# Design review: an antibody Fv against ribosomal protein bL9

The target was large ribosomal subunit protein bL9 (rplI) from Lachnospira eligens.

Target sequence: MDVILLEDVKTLGKKGQIVKINDGYARNYVLPKKLGIEATAKNLNDLKLARKREEKEAAEELAAAKELAAKIKECTVTVSMKTGEGGRTFGTVSTKEVAEEAKKQLGLDIDKKKMKLDVPIKALGNYIIQIKLHKDVTAELTVKVVEK

Starting Fv, numbered sequentially along each chain: VH: EVQLVESGGGLVQPGRSLRLSCTASGFTFSDHYMDWVRQAPGKGLEWVAEIRNKANSYTTYYAESVKGRFTISRDDSKSIVYLQMNSLRTEDTALYYCARGYSTSWYRYFDYWGKGTTVTVSS VL: DIQMTQSPSSVSASVGDRVTITCRASQSISYYLNWYQQKPGKAPKLLIYDASSLQSGVPSRFSGSGSGTDFTLTISSLQPEDFASYFCQQSYDTPYTFGGGTKVEME

This is the structural model for those sequences.
Amino acid sequence: MDVILLEDVKTLGKKGQIVKINDGYARNYVLPKKLGIEATAKNLNDLKLARKREEKEAAEELAAAKELAAKIKECTVTVSMKTGEGGRTFGTVSTKEVAEEAKKQLGLDIDKKKMKLDVPIKALGNYIIQIKLHKDVTAELTVKVVEK
Amino acid sequence: EVQLVESGGGLVQPGRSLRLSCTASGFTFSDHYMDWVRQAPGKGLEWVAEIRNKANSYTTYYAESVKGRFTISRDDSKSIVYLQMNSLRTEDTALYYCARGYSTSWYRYFDYWGKGTTVTVSS
Amino acid sequence: DIQMTQSPSSVSASVGDRVTITCRASQSISYYLNWYQQKPGKAPKLLIYDASSLQSGVPSRFSGSGSGTDFTLTISSLQPEDFASYFCQQSYDTPYTFGGGTKVEME
Repeated sequence: MDVILLEDVKTLGKKGQIVKINDGYARNYVLPKKLGIEATAKNLNDLKLARKREEKEAAEELAAAKELAAKIKECTVTVSMKTGEGGRTFGTVSTKEVAEEAKKQLGLDIDKKKMKLDVPIKALGNYIIQIKLHKDVTAELTVKVVEK
Repeated sequence: EVQLVESGGGLVQPGRSLRLSCTASGFTFSDHYMDWVRQAPGKGLEWVAEIRNKANSYTTYYAESVKGRFTISRDDSKSIVYLQMNSLRTEDTALYYCARGYSTSWYRYFDYWGKGTTVTVSS
Repeated sequence: DIQMTQSPSSVSASVGDRVTITCRASQSISYYLNWYQQKPGKAPKLLIYDASSLQSGVPSRFSGSGSGTDFTLTISSLQPEDFASYFCQQSYDTPYTFGGGTKVEME
């Protein structure tokens, strides 16, 4: 029996592949467990249309991420730190603080878990934070740290 | 048993903001897409937004009527989907349903719905 | 956007009648068409997905057919609990759009 896999099955193949398997195995395990569906003419046409829909949606997702990354590259978020005698700073600027200020100042909802700081922000100045917007798109946000 | 419970509706003035929550139970929430569908009083159904699962990068989609104003999000650790509604207009007045999407891109239907939460946008 | 034109907007029928509701898409959506039932004050309930597949727990008197642009929901013998509104919904492409609904009411 030819079966279209609905998910990755290590012994059989990857999601969306058509595999030939024993009829008993298909009817008693693969089909009832919803690991696959029979490769009928209807289901093969459904696979084709589902692939086209997924490709369109993936392309739209990628394009949106690239557009947002381009906008973020032009942005600067201002964050303040307390300074003491001689202009020394106290503490660090967290990704939580940057995300909160990005929302306030720019209207951006950025997941702080998608932000990457190479080193802690401990001093005044300009920093670039990488933000993963998509598996293939990383944005760069300029953070300006100023005195409170 | 699958349950979806919406909350956060209310009466608000145009231009204001509101955040809806939908708490899910009885299924593996992280495997499913989640959607918002609304129904204006005496009207039909209008799809509003969808957020995909982790396997599909939590991608979001919006109806044109709400794009740029509404943001769908989810917290898989709490089994909650949110709808942040900004710059509300009188035409956003509706009963807002949380709906469970399917767990693969092959099956696109809403098999479980909450009871909805009412949003009224009025001066 | 894909427009869904549903007809009739209402139908008066008696218990035991055969009821047919149609739904037309503004472009081909293959079989990516779902049917929902909604009773007053209640959430929609999925009846049929992918044009003709019956959802678990839905009585066999409900059936769906069609592909491309023209779709039909049939209730073979109307029961008292079937007086409700019915909506088609395309799941081919975002925005997912619903038909305007058909109210099935007691004659």

All structures and outcomes here were predicted computationally, and none was tested by experiment.

## The CDR loops of VH and VL

Computationally, the binder carrying VH N56K/S57W and VL S91D bound as poorly as its parent, the starting design. Neither settled into a reliable position on the target, so the new charges and indole ring had no contacts to interpret.

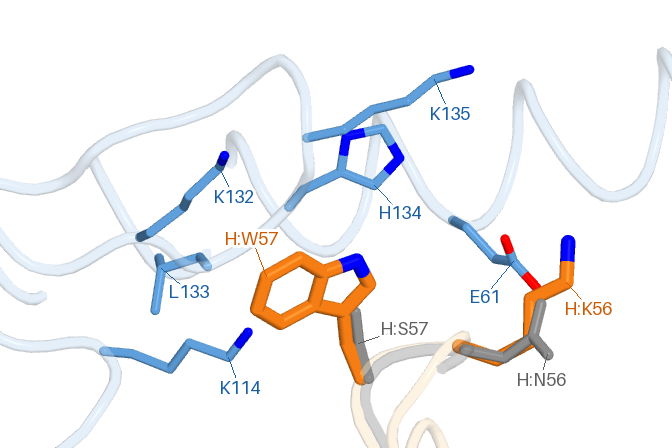
VH N56K/S57W near target E61, L133 and H134, with the parent overlaid on the new pose, old side chains in gray, new ones in orange and target residues in blue. Each close-up shows one of several predicted models, with close polar atoms joined by dashes; the description keeps to bonds found in a majority of the models.

The VH W106L variant was predicted to be affinity-neutral. Trading an aromatic side chain in CDR-H3 for a smaller aliphatic one left the binding mode unresolved.

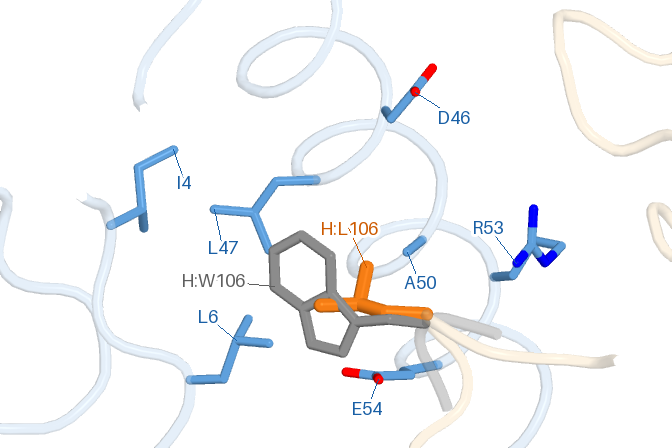
VH W106L with target D46, L47, A50, R53 and E54.

The VH T59I and VL Y31S variant was expected to bind as weakly as the parent. It made CDR-H2 more hydrophobic and removed a ring from CDR-L1, without yielding a credible complex.

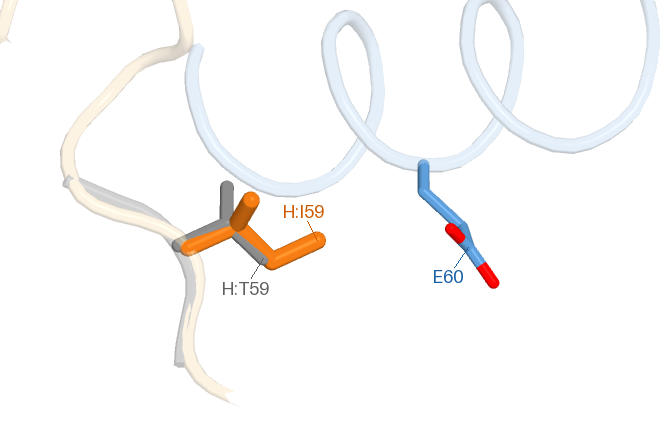
VH T59I beside target E60, with the parent overlaid on the new pose.

With VL S30Y/Y31S/D93S in place, predicted binding stayed just as poor. Shifting the CDR-L1 tyrosine by one position and removing a CDR-L3 carboxylate left the docking uncertain, and the starting design remained the parent.

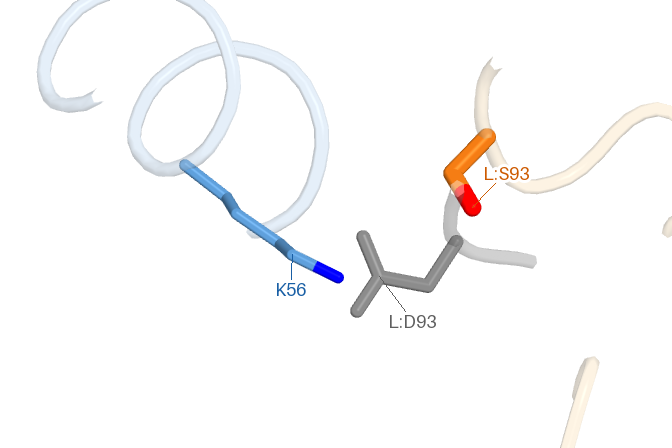
VL D93S beside target K56.

## CDR-H2 and CDR-H3

The VH S57Y/Y102S form gripped the target far more tightly in the prediction and became the parent. The Fv now adopted a defined pose. In CDR-H2, VH Y57 lay against the target's helical residues E61, A64, A65, L68 and L133, and hydrogen-bonded to the backbone of L133.

Tyrosine plausibly suited this patch because its ring could cover exposed alanines and leucines while the residue still offered a polar group. VH S102, in CDR-H3, made no lasting contact, although removing a bulky ring there may have relieved an obstruction or reshaped the loop. The gain belonged to the pair.

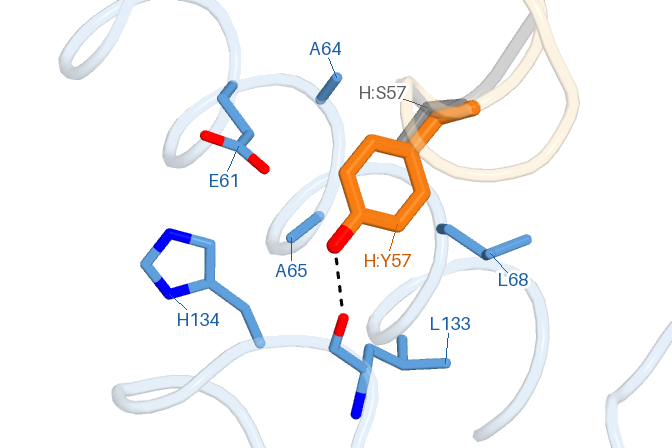
VH S57Y among target E61, A64, A65, L68 and L133, with the parent overlaid on the new pose.

Computationally, the binder carrying VH Y57M compared unfavorably with the parent. Methionine still touched target A64, A65 and L68, but lost E61 and L133, including the backbone hydrogen bond. VH K54 gained a hydrogen bond to the target D109 backbone and VH N56 met target E61, apparently without compensating. A flexible hydrophobic chain seemed to do only part of the tyrosine's job, and VH Y57 stayed.

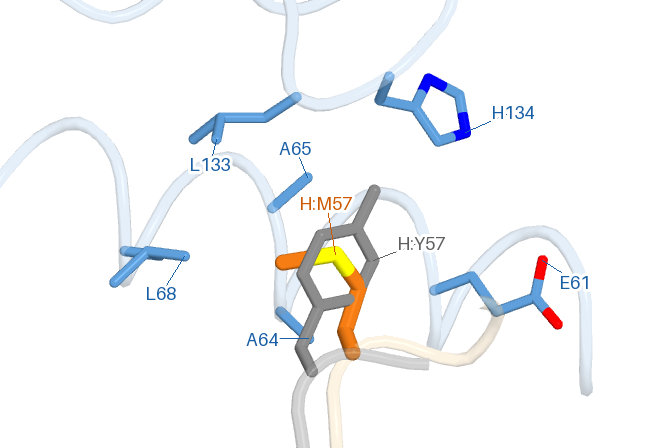
VH Y57M with target E61, A64, A65, L68 and L133.

In the modelled complex, VH R108W was a strongly affinity-reducing mutation and was dropped. The parent's CDR-H3 arginine formed a salt bridge with target E57 while sitting near the like-charged target R53. With tryptophan, the Fv could no longer be placed reliably. Lost charge, added bulk or an altered loop shape could each have been responsible.

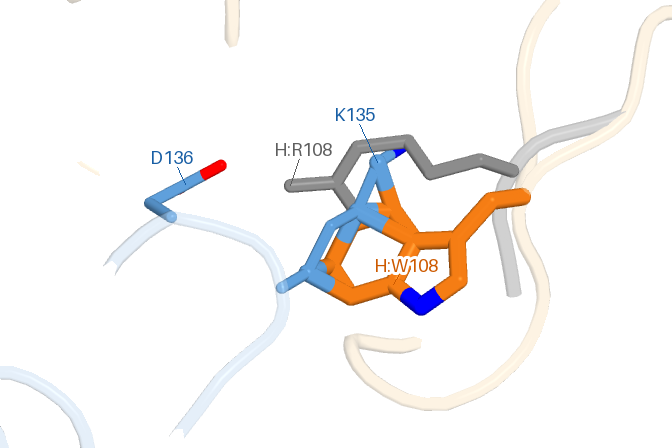
VH R108W near target K135 and D136, with the parent overlaid on the new pose.

## The VL loops and their VH partners

Taken alone, VL D50A was predicted to bind more tightly than the parent, and it was carried forward. Neither aspartate nor alanine at this CDR-L2 position touched the target consistently. Elsewhere, the VH S105 backbone gained a hydrogen bond to target R53, and VH W106 lost its packing against target E54. The effect therefore looked indirect, and the contacts did not establish its cause.

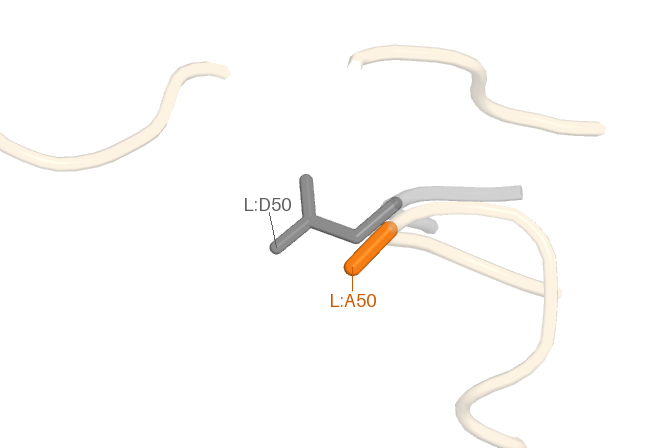
VL D50A, with no target residue near enough to be drawn.

Once VH Y57W and VL Y31W were introduced, the binder was predicted to bind about as before, so the parent stood. VH W57 kept target A65, L68 and the L133 contacts, but exchanged E61 and A64 for I110. VH N56 and S105 picked up target E61 instead. In CDR-L1, VL W31 reached target D46, L47 and A50, whereas the tyrosine had had no stable partner. These added contacts brought no clear net benefit.

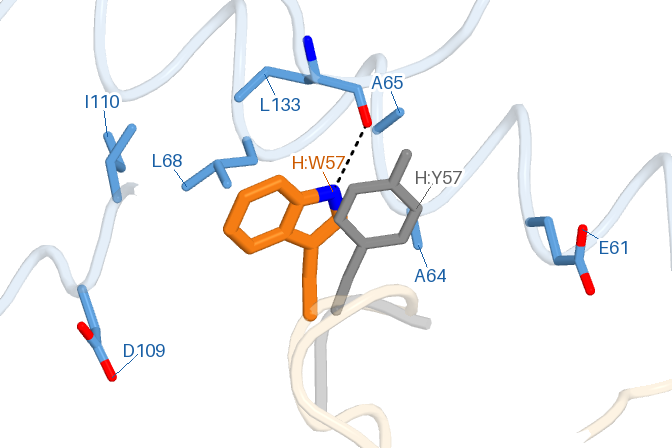
VH Y57W among target A65, L68, I110 and L133.

The form with VH Y57W and VL D93E had a far weaker predicted grip and was discarded. In the parent, VL D93 in CDR-L3 formed a salt bridge with target K56, whereas the variant had no dependable pose. Since VH W57 had just been tolerated, suspicion fell on glutamate, which keeps the charge but carries it one methylene farther out. VL D93E was not tested alone, however.

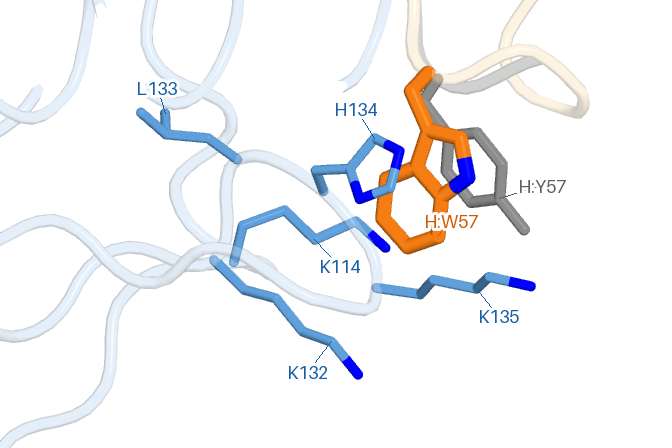
VH Y57W near target K114, K132, L133 and H134, with the parent overlaid on the new pose.

Computationally, the binder carrying VH W106R and VL Y31W bound slightly better than the parent and replaced it. VL W31 again rested on target D46, L47 and A50, presumably helped by its larger ring. VH R106 retained the hydrogen bond to target R53, which came from the binder's backbone and so needed no particular side chain. VH S105 gained a hydrogen bond to target E57, while VH R108 lost both its salt bridge to E57 and its unfavorable closeness to R53. The small gain could not be assigned to either mutation.

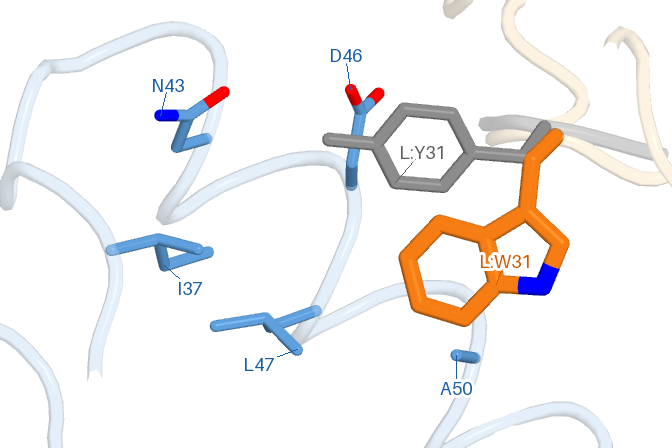
VL Y31W with target N43, D46, L47 and A50.

## Around target R53 and L133

In the modelled complex, VL S91D was roughly affinity-neutral and was not kept. Both residues at this CDR-L3 position hydrogen-bonded to target R53 through their backbone, which probably explained the tolerance. The carboxylate added no salt bridge, and VH S105 lost its bond to target E57.

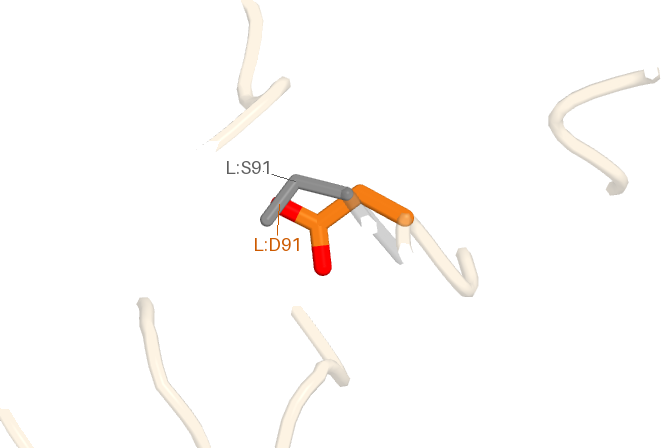
VL S91D, with no target residue within drawing range.

Taken alone, VH Y57W was expected to bind about as tightly as the parent, which was retained. The indole again traded target E61 and A64 for I110 while preserving the bond to the L133 backbone. VH R52 gained a salt bridge with target E60 and VH N56 packed against target E61, but VH R106 approached the like-charged target K15 and VH S105 lost its bond to target E57. Either polar aromatic residue seemed able to serve this patch.

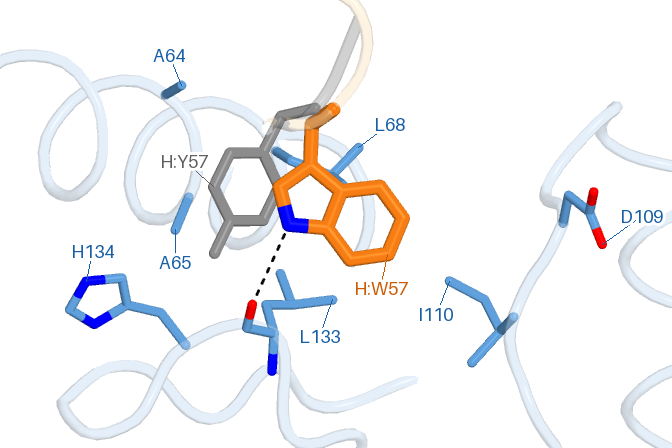
VH Y57W with target A64, A65, L68, I110 and L133.

Once VH R108D and VL W31Y were introduced, predicted binding became far looser, and the parent stayed. There, VL W31 covered target D46, L47 and A50, and VH R108 only grazed target R53. The variant had no trustworthy pose. Earlier parents had docked with VL Y31, making the charge reversal the likelier cause. The arginine's slight contact could not explain such a loss, so it may have supported loop shape or overall charge balance.

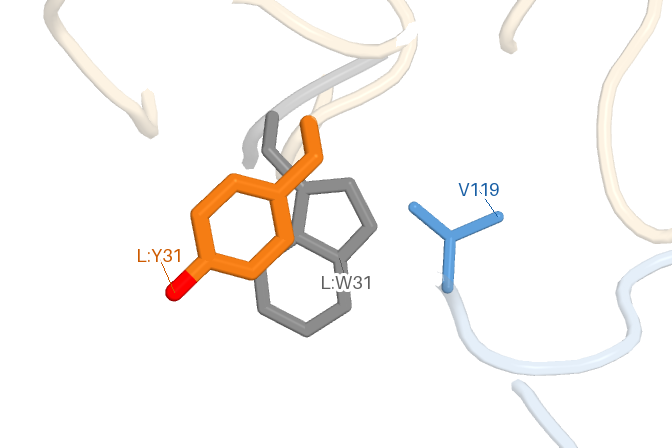
VL W31Y near target V119, with the parent overlaid on the new pose.

## The whole interface

The best design carried VH S57Y/Y102S/W106R and VL Y31W/D50A. It was predicted to bind far better than the start, with moderate confidence in its interface.

Final design: VH: EVQLVESGGGLVQPGRSLRLSCTASGFTFSDHYMDWVRQAPGKGLEWVAEIRNKANYYTTYYAESVKGRFTISRDDSKSIVYLQMNSLRTEDTALYYCARGSSTSRYRYFDYWGKGTTVTVSS VL: DIQMTQSPSSVSASVGDRVTITCRASQSISWYLNWYQQKPGKAPKLLIYAASSLQSGVPSRFSGSGSGTDFTLTISSLQPEDFASYFCQQSYDTPYTFGGGTKVEME

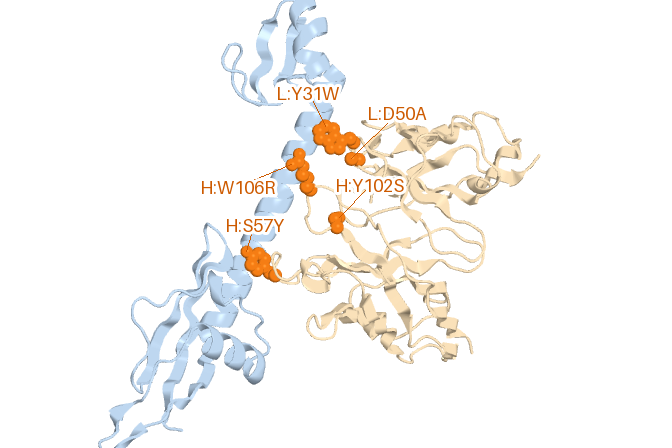
The final complex, with the target in pale blue, the binder in pale orange and the mutated side chains as orange spheres.

The predictions favored a hydrogen-bonding aromatic residue at VH 57, facing target A65, L68 and L133. Tyrosine and tryptophan both served, though only designs that also carried VH S102 docked reliably. Polar contacts accompanied this anchor: VH K54 and Y58 engaged target D109, VH R52 and S105 met target E57, and framework VH Y61 bonded to target E60.

Target R53 took hydrogen bonds from the backbones of VH S105 and R106 and VL S91 and Y92, with the VL Y32 and Y92 residues packed against it. VL S30 and W31 covered the area around target D46, and framework VL S67 bonded to target K42 and D46.

The predictions also favored alanine over aspartate at VL 50 and, slightly, VL W31 together with VH R106. They argued against methionine at VH 57, against replacing the VH 108 arginine with tryptophan or probably an acid, and, more tentatively, against lengthening the VL 93 aspartate that paired with target K56.